The target is FtcR, a flagellar transcriptional regulator from Hyphomicrobiales; the chain used here may be a single domain of it. The site spans helices, strands and loops, and mixes charged with nonpolar side chains. The binder is a nanobody, numbered sequentially rather than by an antibody scheme.

Target sequence: REGSEPEIDGEPLPLPRRERRILEYLASNRGRRVTKTQVFNAIYGIFDEEVEENVVESHISKLRKKLREKLGHDPIDSKRFLGYRLVF

Starting nanobody: QVQLVETGGGLVQPGGSLKLSCAASGSIISLYSVGWYRQAPGKQRELVATMIGRIIFHSEDSVKGRFTISRDNAKNTVYLQMNSLKPEDTAVYYCNARYQEYPGLDYWGQGTQVTVSS

Predicted starting complex, target first:
Amino acid sequence: REGSEPEIDGEPLPLPRRERRILEYLASNRGRRVTKTQVFNAIYGIFDEEVEENVVESHISKLRKKLREKLGHDPIDSKRFLGYRLVF
Amino acid sequence: QVQLVETGGGLVQPGGSLKLSCAASGSIISLYSVGWYRQAPGKQRELVATMIGRIIFHSEDSVKGRFTISRDNAKNTVYLQMNSLKPEDTAVYYCNARYQEYPGLDYWGQGTQVTVSS
């Protein structure tokens, strides 16, 4: 069961389902870095079609763009081979 | 180390409002998040709302639109404005804070009781 739509400065942040679930997953990890594989496993289940893990990169790219537009900066920090986290 | 003190709880009739405050001592600048949780008797503690930077998350649609989290950085204080209160909102409300560079550490206040009863 997912939470409600996130907000920034009192305005809704509408996100496609996969992007919202990624944001919620990163938020729940409290700034701890998570790998691409961990993100994939958190948002895709056994009923999803044949989906490659690299699709996570596309979702994160789109999420970063939307967050940058609203916040004025990109709050998703990536380290090569180590993964993603939210930072502010 | 940060200490958190919640105030503003009390007894209120259904439909009423309360504003909870969470005053922080110590450095708040390095905090990853600040938020509110609640625990009703016999239930697990659950998220109500949290702020991570400027992004606000609410746990359920049933609190969104009724509860508003905010902060005053000058006062090192986080608020939860609760409107249209219902008996099912009855719980002990806790303030929580987490550090950005050491996210394994949680700080909790002592809690403040909110009772919604006719």

All structures and binding changes here are computed, and none has been checked by measurement. Each mutant is built on the best design so far, the incumbent, and compared with it. Swaps always refer to the binder.

For F57Y+P103L, binding is expected to decrease relative to the starting design. Phe57 in CDR2 lies against target Pro6, Leu23, Glu24 and Ala27, whereas tyrosine keeps only Glu24, perhaps because its hydroxyl suits this largely nonpolar patch poorly. In CDR3, Leu103 loses proline's contact with target Arg32. Either swap could be responsible.

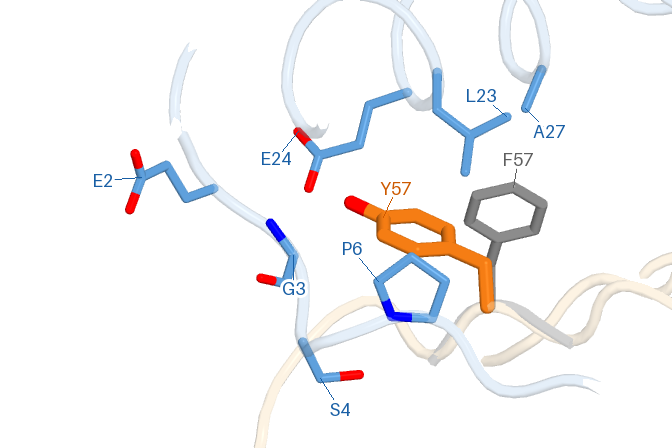
F57Y near target Pro6, Leu23, Glu24 and Ala27, with the old side chain gray, the new one orange and target residues blue. In every panel, a dashed line is a polar contact in that particular model; the text counts only contacts that most of the models share.

With G53A+Q100R, predicted binding comes out far weaker, and no reliable complex forms in the model. Gly53 in CDR2 had grazed target Phe88, and Gln100 in CDR3 had rested on target Val87. Added positive charge may be unwelcome near the target's arginines, but the swaps cannot be separated.

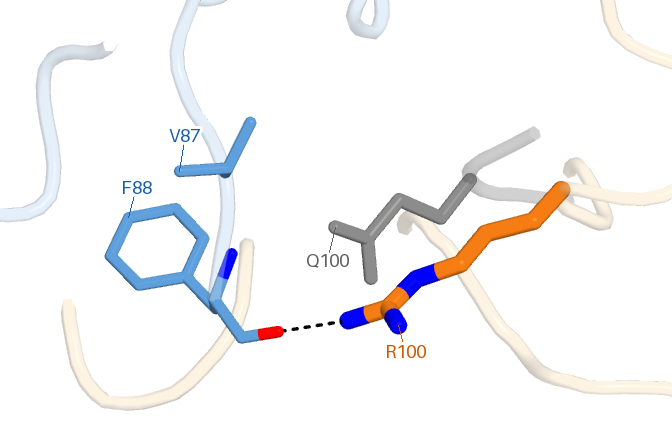
Q100R beside target Val87 and Phe88.

For the I55Q mutant, the computed strength of binding shrinks sharply, leaving no dependable pose. Ile55 in CDR2 nestles among target Ile8, Leu71 and Phe88, a hydrophobic group that probably offers a polar amide little in return for shedding water.

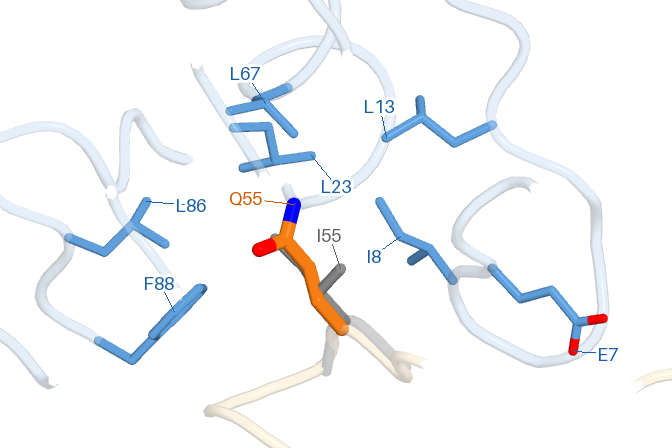
I55Q overlaid on the earlier pose, near target Ile8, Leu67 and Phe88.

When I55P is introduced, predicted binding is greatly weakened, again without a trustworthy pose. Proline is nonpolar, but it has less reach than isoleucine and may distort the backbone beside binder Ile56, which hydrogen-bonds to target Glu7.

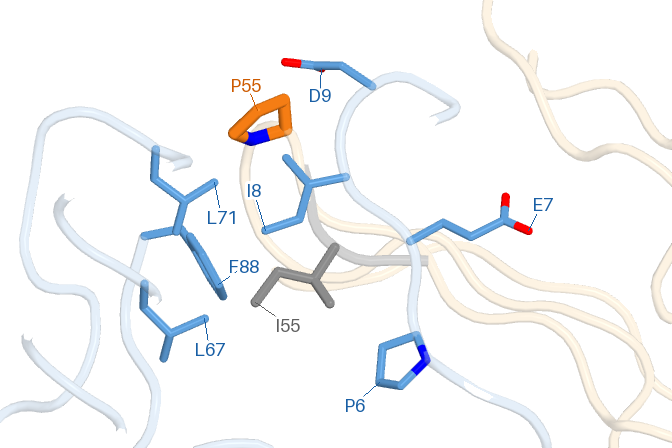
I55P overlaid on the earlier pose, near target Ile8, Leu71 and Phe88.

For G53I+P103A, binding is expected to fall steeply, and the binder cannot be placed with confidence. A branched side chain might crowd target Phe88, while alanine removes the ring that met target Arg32. Neither effect is isolated.

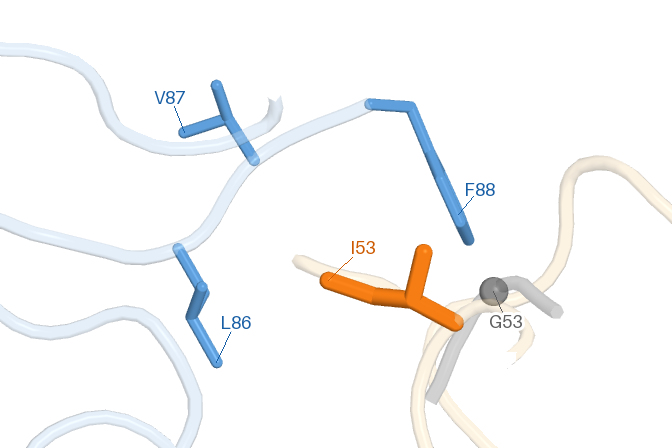
G53I beside target Leu86, Val87 and Phe88.

With Y32P+R54M, modelled binding comes out about equal to the incumbent's. In CDR1, proline gives up tyrosine's contacts with target Arg30, Gly31 and Leu86. In CDR2, Met54 still touches target Leu71 but loses arginine's hydrogen bond to it and the salt bridge to target Asp9. New contacts, including binder Ile52 against target Leu86, may compensate. The mutant is not kept.

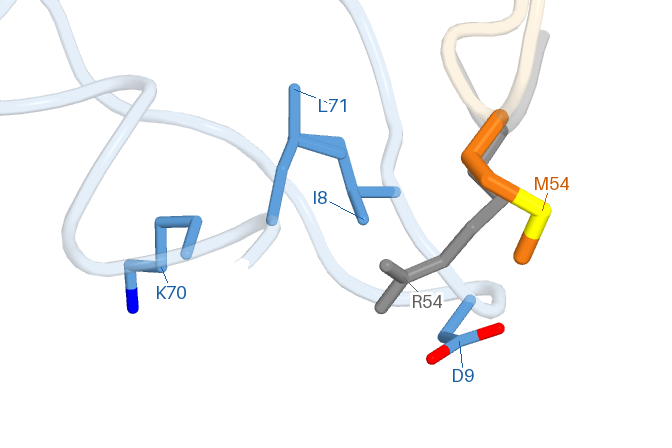
R54M near target Asp9 and Leu71.

For L31K+H58F, the predicted strength of binding grows, and this mutant becomes the incumbent. Neither leucine nor lysine at CDR1 position 31 makes a lasting contact. Phe58 in CDR2 keeps the backbone pairing with target Ser4 and adds packing on target Glu7. Binder Ser33 and Ile52 engage target Arg30 as Tyr32 releases it. The contacts point toward Phe58, though it is not tested alone.

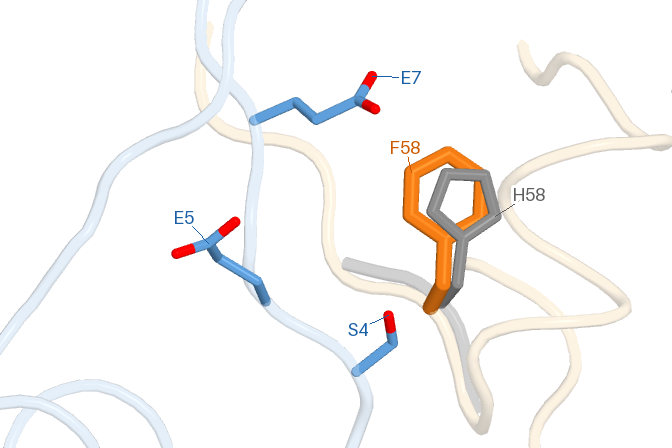
H58F beside target Ser4, Glu5 and Glu7.

When G53N is introduced, computed binding is essentially unchanged, and the incumbent stays. Asparagine hydrogen-bonds to target His73 and the Val87 backbone and leans on Phe88, so a side chain can fit here. Restricting glycine's backbone freedom may offset these gains.

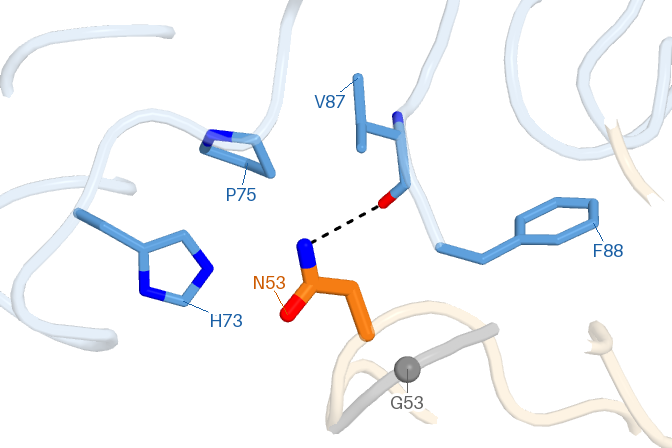
G53N among target His73, Val87 and Phe88.

For I52E+D106W, binding is expected to decrease. Ile52 in CDR2 sits against target Ala27, Arg30, Leu86 and Phe88; glutamate only brushes Ala27 and Phe88, plausibly because a charge fits poorly among them. Trp106 in CDR3 gains packing on target Arg30, but binder Ser33 loses its hydrogen bond there.

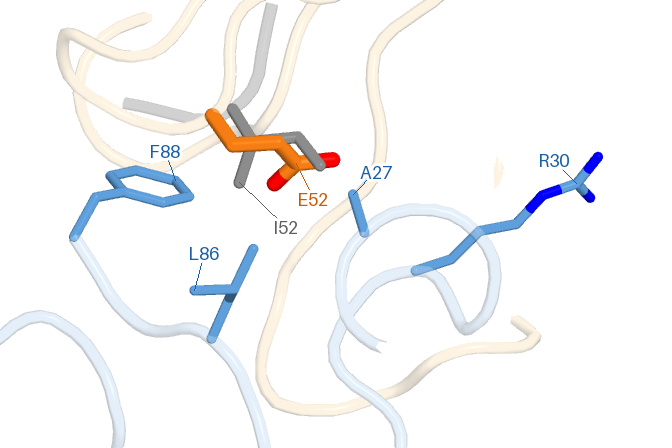
I52E near target Ala27, Arg30, Leu86 and Phe88.

With I55V+E101M, predicted binding comes out much weaker. Valine, one carbon shorter than isoleucine, holds target Ile8 but no longer reaches Leu71. Methionine in CDR3 forfeits the salt bridge from Glu101 to target Arg85. Both losses could contribute.

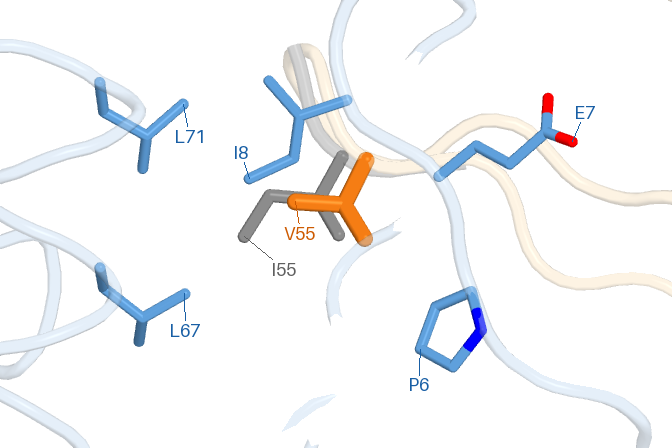
I55V near target Ile8 and Leu71.

For the R54Y mutant, the modelled strength of binding shrinks drastically, and no credible pose remains. Arginine's salt bridge to target Asp9 is gone, but the methionine mutant also lacked it, so a rigid ring fitting badly beside target Leu71 may be the greater problem.

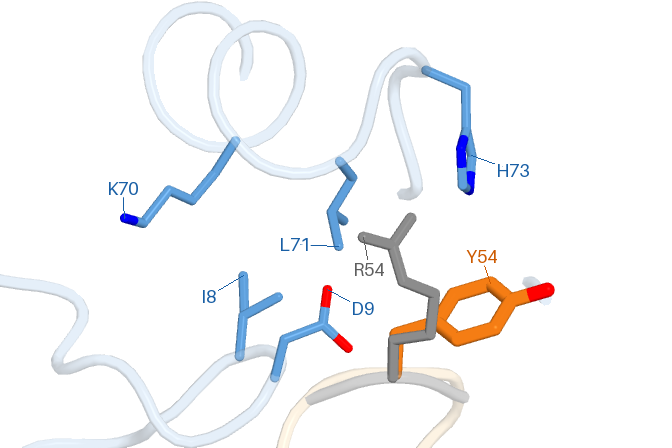
R54Y near target Asp9, Leu71 and His73.

When R54D+F58Q is introduced, predicted binding is severely weakened, with no reliable placement. Aspartate would bring a short, negative side chain toward target Asp9, and glutamine removes the ring that lay on target Glu7. Their separate costs are unknown.

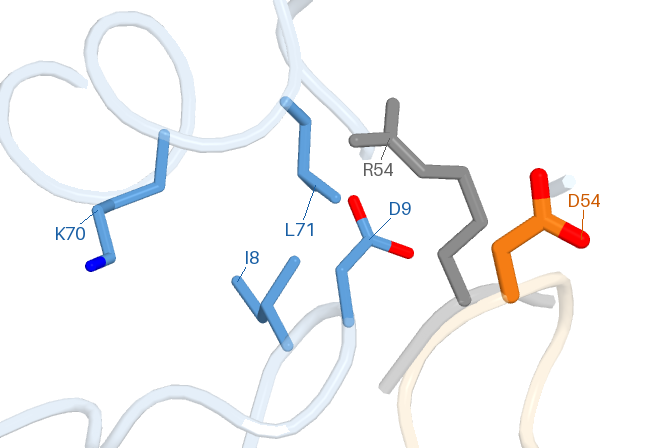
R54D overlaid on the earlier pose, near target Asp9 and Leu71.

For I56M, binding is expected to increase, and the swap is carried forward. Both residues pair with target Glu7 through the backbone, so the local contacts do not explain the gain. An unbranched side chain may let CDR2 settle differently: binder Phe57 now reaches target Leu86, and Gln100 bonds through its backbone to target Arg85.

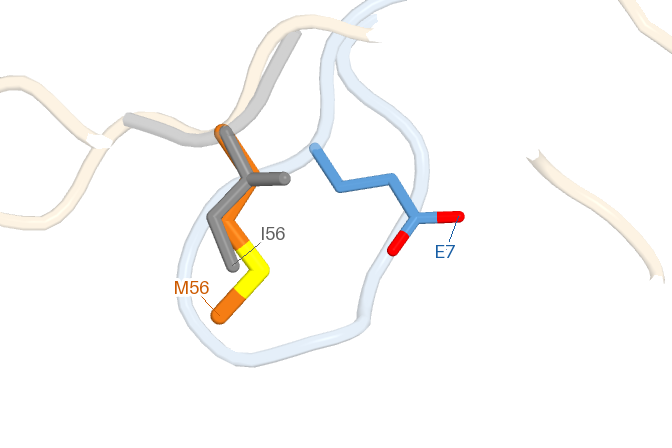
I56M beside target Glu7.

With Y32M+D106W, computed binding comes out weaker than the incumbent's. Position 32 only grazes target Phe88 with either residue. Asp106 now forms a salt bridge with target Arg30, which tryptophan trades for packing. Losing that charge pair is a plausible cause, though unproven.

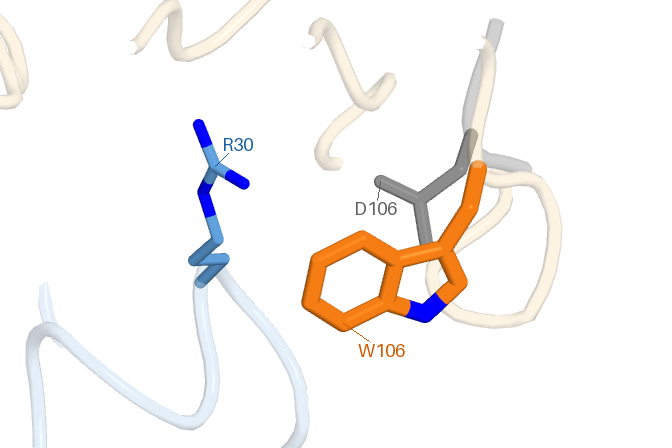
D106W beside target Arg30.

For S59F+Q100M, the predicted strength of binding grows, giving a new incumbent. Ser59 in CDR2 hardly met the target, while phenylalanine covers helical target residues Ala27 and Ser28. Met100 gives up a hydrogen bond to target Gly31 but lies against Arg30, Gly31 and Phe88. Binder Tyr37 and Thr50 gain hydrogen bonds to target Arg30, although Phe58 loses its backbone pairing with target Ser4. Greater nonpolar coverage from either swap may account for the gain.

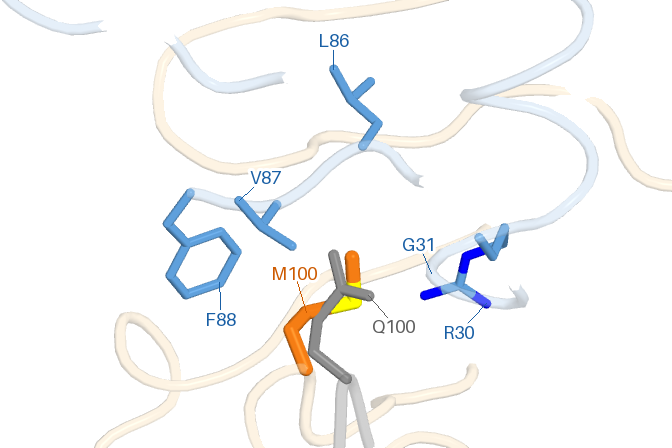
Q100M near target Arg30, Gly31 and Phe88.

When Y32F is introduced, modelled binding is greatly weakened. Only a hydroxyl is removed, and both rings merely skim target Phe88, so the local contacts offer no explanation. Elsewhere, binder Leu47, Phe57 and Phe58 lose packing on target Arg30, Leu86 and Glu7, respectively, suggesting a wider shift.

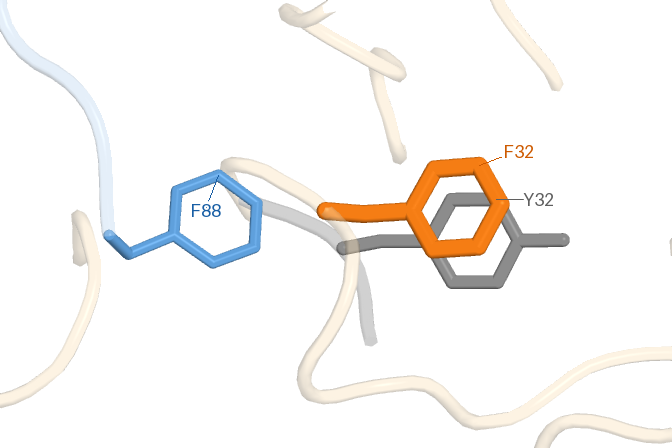
Y32F near target Phe88.

For I52T, binding is expected to increase, and this mutant takes over. Threonine lets go of target Ala27 but retains Leu86 and Phe88, and binder Arg54 gains a backbone hydrogen bond with target Asp9. A smaller, uncharged, still branched residue may let CDR2 seat more closely.

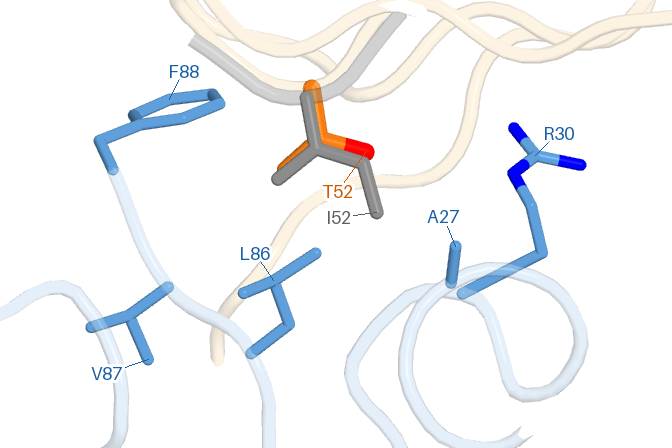
I52T near target Ala27, Leu86 and Phe88.

With G104A, predicted binding comes out about level with the incumbent's. Ala104 in CDR3 adds a backbone hydrogen bond to target Arg32, which glycine scarcely touched. An exposed bond may gain little over one to water, and the swap is not adopted.

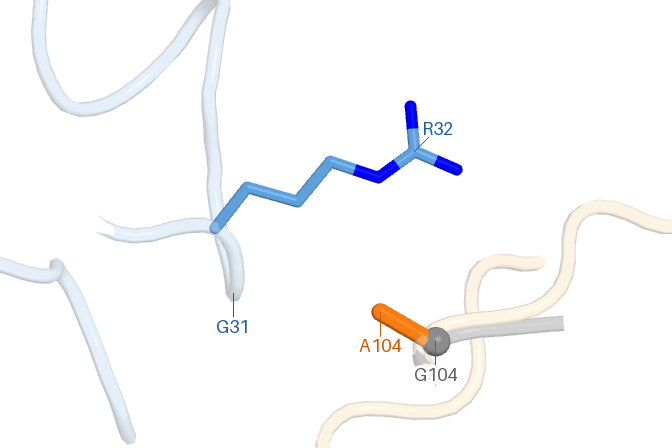
G104A near target Gly31 and Arg32.

The best design carries L31K+I52T+I56M+H58F+S59F+Q100M. It has a confidently modelled interface and is predicted to bind far better than the start.

Final nanobody: QVQLVETGGGLVQPGGSLKLSCAASGSIISKYSVGWYRQAPGKQRELVATMTGRIMFFFEDSVKGRFTISRDNAKNTVYLQMNSLKPEDTAVYYCNARYMEYPGLDYWGQGTQVTVSS

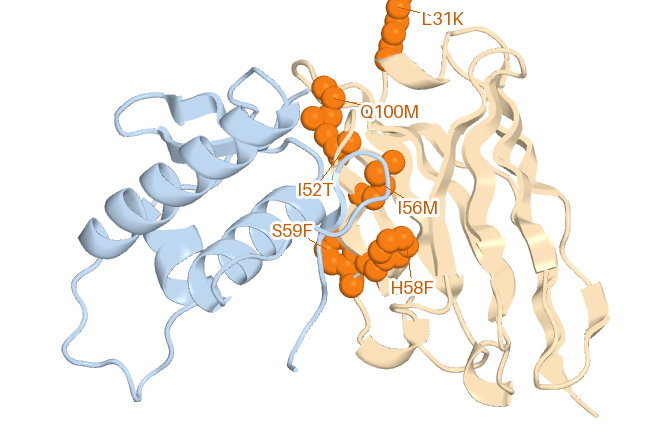
The final complex, with the target pale blue, the binder pale orange and the side chains that differ from the start as orange spheres.

For this target, the predictions favor an interface carried by CDR2, with the backbone of binder positions 54 and 56 paired to target Asp9 and Glu7. They favor a long, flexible residue at 54, with arginine supplying a salt bridge, and isoleucine at 55 against target Leu71. Small, uncharged threonine suits 52 and methionine suits 56. The best design also spreads phenylalanines across 57 to 59 and sets Met100 against target Gly31 and Phe88. Binder Ser33, Tyr37 and Asn96 hydrogen-bond to target Arg30, while Asp106 pairs with target Arg32.

The clearest things to avoid are glutamine or proline at binder position 55, tyrosine at 54, and phenylalanine in place of Tyr32. Evidence from paired swaps also cautions against shortening Ile55, adding negative charge at 52 or 54, placing arginine at 100, and removing the acidic side chains at 101 and 106.